# Designing a nanobody against an Impact N-terminal domain protein

The target is an Impact N-terminal domain-containing protein from Bacillota. The site spans exposed strands and neighbouring helices and loops, mixing hydrophobic and charged side chains.

Target sequence: MNYKTIKNDGIFEEEIKKSRFICQLKRVDTEEEGRQFIAQIKKEHYKATHSCSAMIIGEHAEIKRSSDDGEPSGTAGVPMLTVLEKQGLTNVVAVVTRYFGGIKLGAGGLIRAYSGSVANALKENWSS

Starting nanobody: QVQLVESGGGLVQAGGSLRLSCAASGFTVSSNGMRWYRQAPGKEREWVAAILATGGRTYYADSVKGRFTISRDNAKNTVYLQMNSLKPEDTAVYYCNVEKTNDYGTSTSYWGQGTQVTVSA

This is the structural model for those sequences.
């Protein structure tokens, strides 16, 4: 059984143009566990503007899900999923919660913020 | 210039307590997510605890939940790690960390020098 996942659950917070982005990573074995984690975060951060998500499940990465959660289409969930895919990960869910700070980032800025949040959270998970 | 200086480490018997401090300069701890990591000899550095700028929410690695508490004092620009019920497995160098992201999305990670915690049986 050879698949790659994260070593530890993780959390990363950053500010970009007054918006706060909080990335939470969790190792999960099933899609249902991934959905439960997303729901838990949405409840915890119910006042946040968006809680966007991506997950990959299965030994052969057969289940892939993403959500923009009210961000413009294609600016959050897919960028996040792409980071997980490029790292060859499965059995992982990433949720990026955004608290809007009053300054719009534009589509390119959002893509970079969401993908960067996941990449940075993964980097801290593999820090040596 | 961003600087982080850890202190409060030392030798303690199992079951004891220590409080680590991380004095920050060059940025405001209340405006940034702050984290503690630890590294035991021959091991990879591992995340221990985080306190978010957003809501002051706190998060912990499973190995320390219920025993460790991260907090901050904004007036002193300092982050703390209260470590209770210490175990020999907690022996490590403890590092304070902040990652700052500029308006263009570039992240820079800042670390302190570390403070040694040694827990004897």
């Amino acid at each position: 059984m050879n698949y790659k996942t994260i070593k530890n659950d993780g959390i990363f917070e950053e500010e970009i143009k007054k918006s706060r982005f909080i990335c939470q990573l969790k190792r999960v074995d099933t899609e249902e566990e991934g959905r439960q984690f997303i729901a838990q975060i949405k409840k915890e951060h119910y006042k946040a503007t968006h809680s966007c998500s991506a997950m990959i499940i299965g030994e052969h990465a057969e289940i892939k899900r993403s959500s923009d959660d009210g961000e413009p289409s294609g600016t959050a969930g897919v960028p996040m999923l792409t980071v997980l895919e490029k790292q060859g990960l499965t059995n992982v869910v990433a949720v990026v919660t955004r608290y809007f700070g009053g300054i719009k980032l534009g589509a390119g800025g959002l893509i970079r913020a969401y993908s960067g949040s996941v990449a940075n959270a993964l980097k801290e998970n593999w820090s040596s | 210039q961003v600087q982080l200086v850890e202190s409060g480490g030392g030798l303690v018997q199992a079951g004891g307590s220590l409080r680590l401090s991380c004095a920050a300069s060059g940025f405001t701890v209340s405006s940034n997510g702050m984290r503690w990591y630890r590294q035991a000899p021959g091991k990879e550095r591992e995340w221990v605890a985080a306190i978010l700028a957003t809501g002051g929410r706190t998060y912990y690695a499973d190995s320390v939940k219920g025993r460790f508490t991260i907090s901050r004092d904004n007036a002193k620009n300092t982050v703390y790690l209260q470590m209770n019920s210490l175990k020999p497995e907690d022996t490590a160098v403890y590092y304070c960390n902040v990652e700052k992201t500029n308006d263009y999305g570039t992240s820079t990670s800042y670390w302190g020098q570390g403070t040694q915690v040694t827990v004897s049986a």

Numbering is sequential along each chain. All structures and binding changes here are computed, and none is confirmed by measurement. Each trial edits the nanobody's parent sequence, meaning the best design so far.

## 1. T101F/Y104V

In CDR3, Thr101 hydrogen-bonds to target Glu14 and touches Ile16, while Tyr104's backbone bonds to target Arg112. What does T101F/Y104V do to the strength of the complex?

Prediction: It weakens it, and no reliable pose emerges. Phenylalanine cannot replace threonine's hydroxyl, but either edit could be responsible.

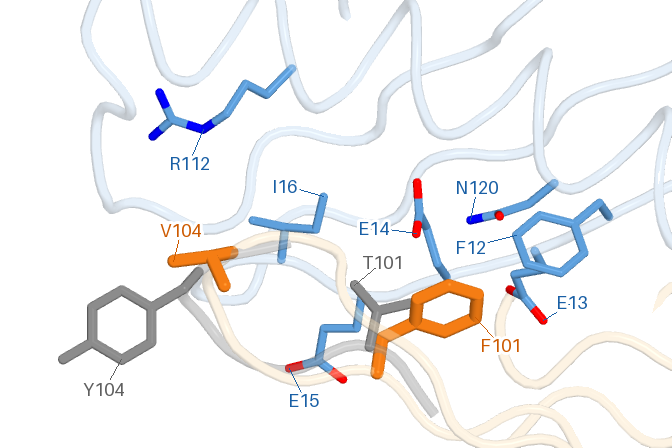
T101F/Y104V near target Glu14, Ile16 and Arg112, with old side chains gray, new ones orange and target residues blue. The close-ups each come from a single predicted structure, whose polar contacts are dashed; the text counts only contacts that most of the models share.

## 2. R57S/N102Y

CDR2's Arg57 lies against target Glu44 and His45, bonding to the Glu44 backbone. CDR3's Asn102 grazes target Ile16. Is R57S/N102Y neutral for binding?

Prediction: No, it is detrimental, leaving the placement uncertain. Serine may be too short to stand in for arginine, though the tyrosine could also contribute.

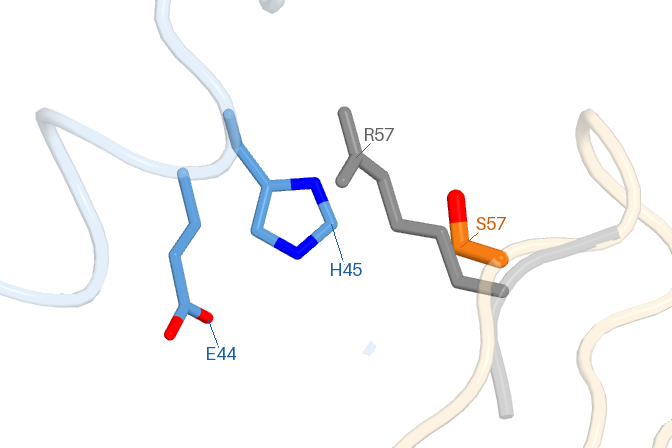
R57S beside target Glu44 and His45.

## 3. T101Y

Which way does affinity move with T101Y alone, replacing the threonine that meets target Glu14 and Ile16?

Prediction: Downward, with no dependable pose. An aromatic ring is probably too bulky here.

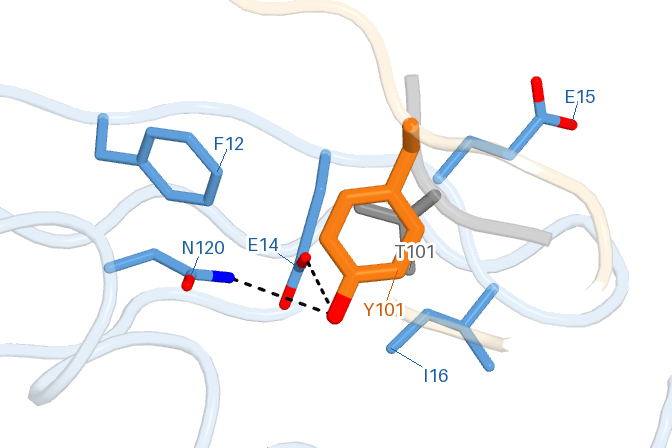
T101Y near target Phe12, Glu14 and Ile16.

## 4. L52N/T101N

CDR2's Leu52 rests on target Ile11, Glu13 and Ile22, and Thr101 bonds to target Glu14. What does L52N/T101N do to the complex?

Prediction: It weakens it, and the pose is unresolved. Polar asparagine likely suits the two isoleucines poorly, but the edits' effects cannot be separated.

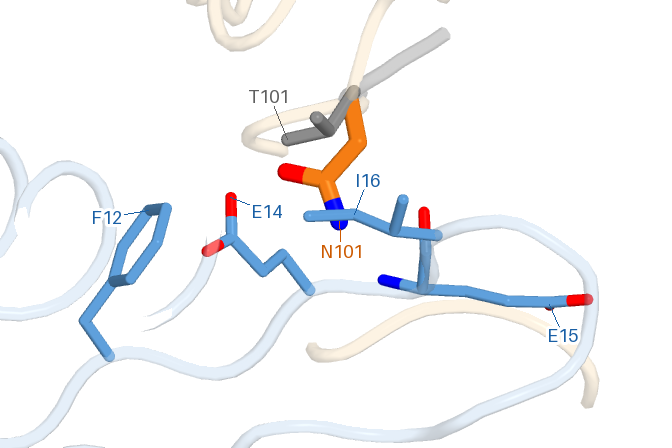
T101N, laid onto the parent's pose, near target Glu14 and Ile16.

## 5. Y59I

CDR2's Tyr59 touches target Ile11 and hydrogen-bonds to target Glu44 and His45. Is Y59I a neutral change?

Prediction: No, it harms binding and yields no trustworthy pose. Isoleucine keeps hydrophobic character but lacks the reach and hydroxyl that this spot seems to need.

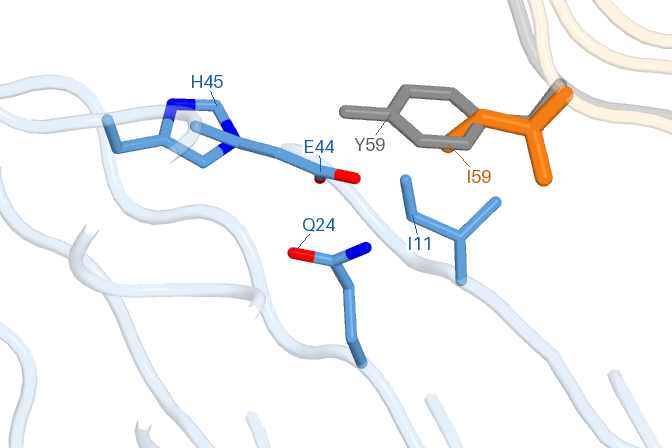
Y59I among target Ile11, Gln24, Glu44 and His45.

## 6. E99Q/T101S

CDR3's Glu99 touches target Phe12 and forms a salt bridge with Lys123, but sits near the like-charged Glu124. Thr101 meets target Glu14 and Ile16. Where does affinity go with E99Q/T101S?

Prediction: Sharply upward, and both edits carry forward. Gln99 keeps Phe12 and bonds to the target's Asn120 backbone, while Ser101 retains the Glu14 bond. Binder Ser107 and Trp111 gain contacts with target Lys123 and Glu124, respectively. Relieving charge repulsion may outweigh the lost salt bridge, although this trial cannot apportion credit.

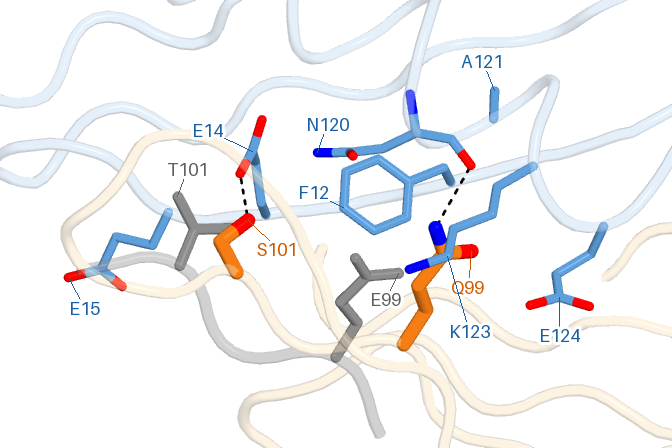
E99Q/T101S near target Phe12, Glu14, Asn120, Lys123 and Glu124.

## 7. R57W

Arg57 still leans on target Glu44 and His45 and bonds to the Glu44 backbone. How does R57W affect the strength of the complex?

Prediction: It strengthens it greatly and joins the parent sequence. Trp57 gives up the hydrogen bond but covers both residues, probably helped by its broad, rigid ring. Binder Tyr59 loses some contact with target Glu44, while binder Tyr104 settles against target Ile16, Arg112 and Ala113.

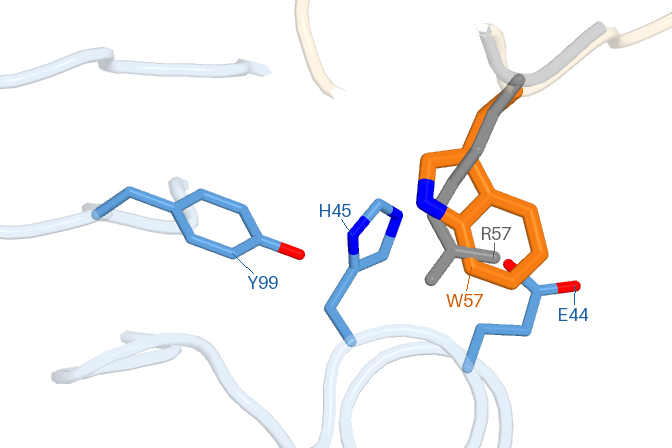
R57W beside target Glu44, His45 and Tyr99.

## 8. W57L/Q99R

Trp57 covers target Glu44 and His45, and Gln99 touches target Phe12 and bonds to the Asn120 backbone. Is W57L/Q99R neutral?

Prediction: No, it is strongly detrimental. Leu57 only brushes its neighbours, and Arg99 touches Phe12 and Asn120 without the hydrogen bond. Both losses plausibly matter, despite some new bonds elsewhere.

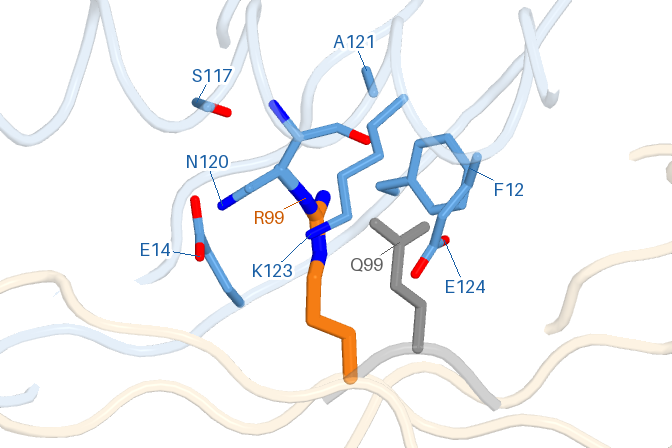
Q99R near target Phe12, Asn120, Lys123 and Glu124.

## 9. L52I/A53F

Leu52 spans target Ile11, Glu13 and Ile22, while Ala53's backbone bonds to Glu13. Which way does L52I/A53F move affinity?

Prediction: Far downward. Phe53 keeps the bond and adds contacts with target Arg20, Ile22 and Tyr99, but Ile52 reaches only Ile22. Binder Thr54 and Trp47 lose bonds to target Arg20 and Asn8, respectively. The altered shapes may unseat CDR2.

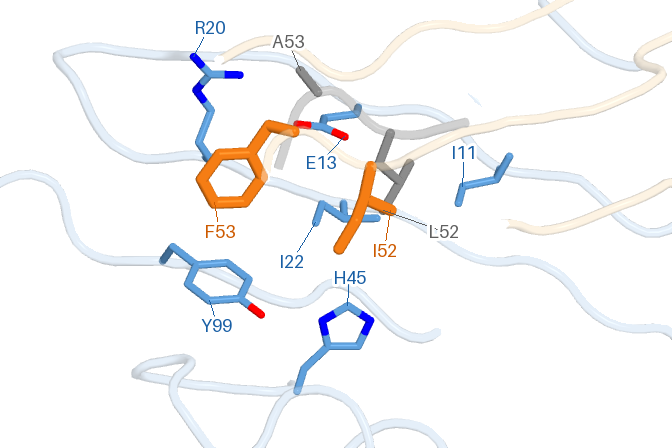
L52I/A53F among target Ile11, Glu13, Arg20, Ile22 and Tyr99.

## 10. W57K/Q99K

Trp57 lies over target Glu44 and His45, and Gln99 meets target Phe12 and Asn120. What does W57K/Q99K do to the complex?

Prediction: It weakens it severely, leaving no credible pose. Lysine lacks tryptophan's flat surface, and at position 99 it may be repelled by target Lys123.

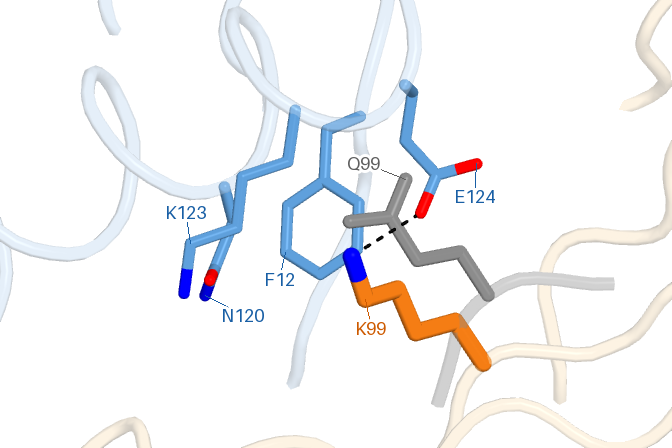
Q99K near target Phe12, Asn120, Lys123 and Glu124.

## 11. S101Y

Ser101 sits against target Glu14 and hydrogen-bonds to it. Does S101Y leave binding unchanged?

Prediction: No, it is very damaging. Tyr101 bonds to Glu14 through its backbone and reaches target Ile16, but binder Tyr104 loses Ile16 and Ala113. The new ring seems to compete with Tyr104 for space.

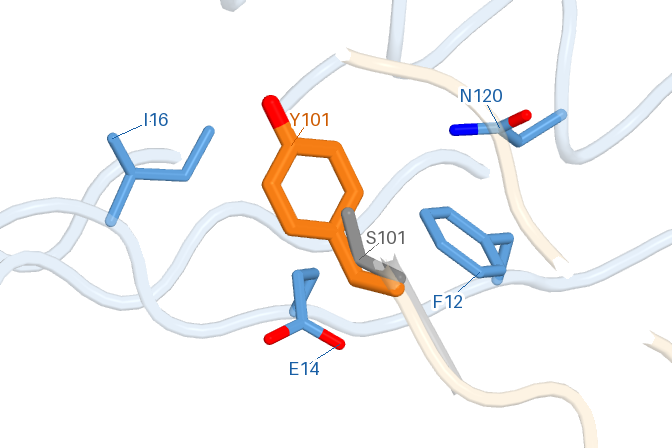
S101Y near target Phe12, Glu14 and Ile16.

## 12. S101T

S101T adds a methyl group to the serine bonded to target Glu14, restoring the starting residue. Where does affinity move?

Prediction: Downward. The Glu14 bond survives, but binder Tyr104 loses target Ile16 and Arg112, and Trp47 loses its bond to target Asn8. Even a little extra bulk appears unwelcome, suggesting that serine contributes to the gain in trial 6.

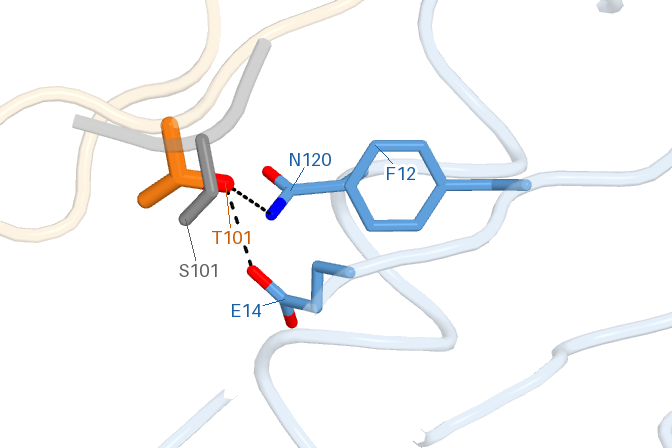
S101T near target Phe12, Glu14 and Asn120.

## 13. S31R/S109A

CDR1's Ser31 bonds through its backbone to target Arg20, and CDR3's Ser109 bonds to target Glu124. What does S31R/S109A do to binding strength?

Prediction: It reduces it greatly. Arg31 forms a salt bridge with target Glu15 and Ala109 still touches Glu124, but both original bonds vanish. Binder Tyr104 also loses target Ile16, Arg112 and Ala113. One new charge pair apparently cannot offset these losses.

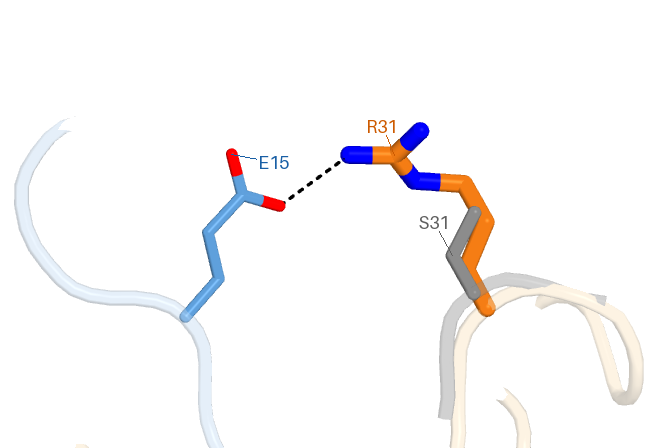
S31R beside target Glu15.

## 14. G33A/N102S

CDR1's Gly33 now only skims target Glu13, and Asn102 has no consistent partner. Is G33A/N102S neutral?

Prediction: No, it is beneficial, and both edits are kept. Ala33 still skims Glu13 and Ser102 has no consistent partner either, so the contacts do not explain the gain.

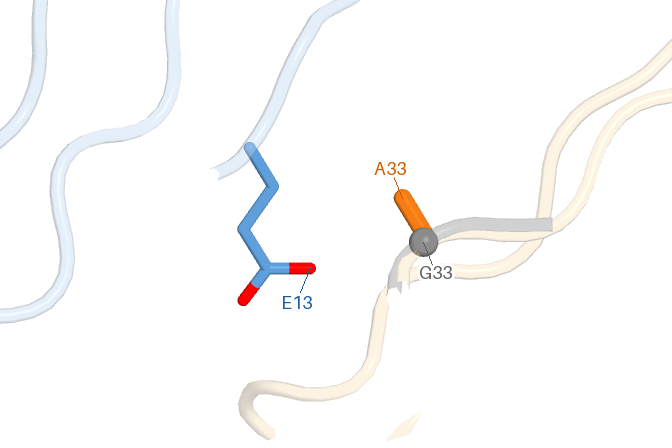
G33A beside target Glu13.

## 15. L52F/S107N

Leu52 rests on target Ile11, Glu13 and Ile22, and CDR3's Ser107 bonds to target Asn120. Which way does affinity go with L52F/S107N?

Prediction: Steeply downward. Phe52 keeps those partners and adds target Gln24, while Asn107 bonds to target Asn120 and Lys123. The added contacts leave the decline unexplained, though larger side chains might strain the fit.

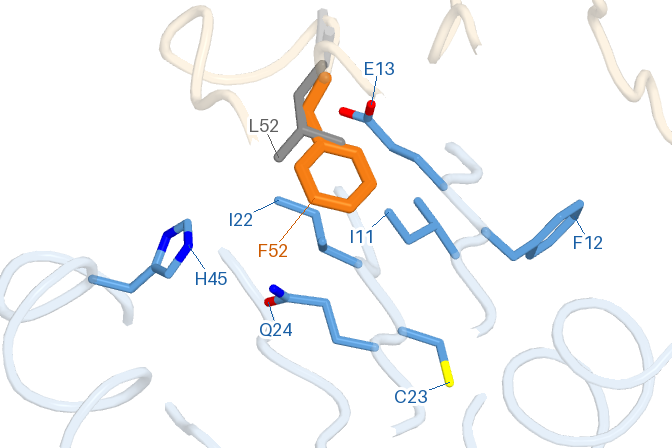
L52F among target Ile11, Glu13, Ile22 and Gln24.

## What does this target want from a binder?

The best design overall carries G33A/R57W/E99Q/T101S/N102S. It has a confidently modelled interface and is predicted to bind far better than the start.

Final nanobody: QVQLVESGGGLVQAGGSLRLSCAASGFTVSSNAMRWYRQAPGKEREWVAAILATGGWTYYADSVKGRFTISRDNAKNTVYLQMNSLKPEDTAVYYCNVQKSSDYGTSTSYWGQGTQVTVSA

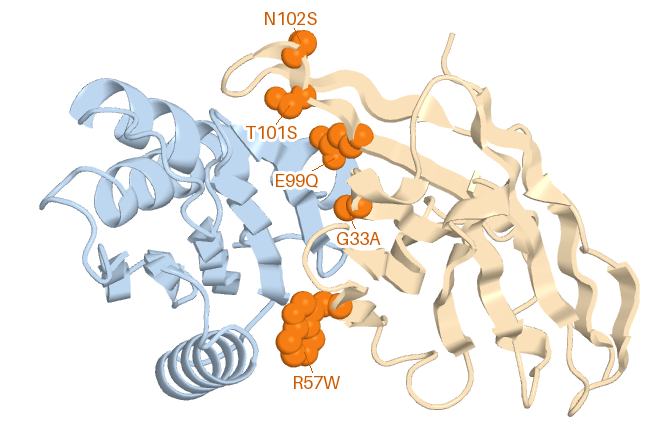
The final complex, with the target pale blue, the binder pale orange and side chains that differ from the start as orange spheres.

In CDR2, the predictions favor tryptophan at 57 over target Glu44 and His45, with Tyr59 bonding to both. Leu52 covers target Ile11 and Ile22, and its replacements, always paired with another edit, all fare worse. The backbones of binder Ala53 and Thr54 hold target Glu13.

In CDR3, they favor neutral glutamine at 99 beside target Phe12 and Asn120, and small, polar serine at 101 for target Glu14. That seems to leave room for binder Tyr104 against target Ile16, Arg112 and Ala113. Binder serines 31, 107 and 109 add hydrogen bonds to target Arg20, Asn120 and Glu124, respectively.

The predictions argue against bulk at 101, smaller side chains at 57 or 59, and probably charge at 99. Extra contacts at an edited position do not assure better predicted binding, especially when established ones are lost elsewhere.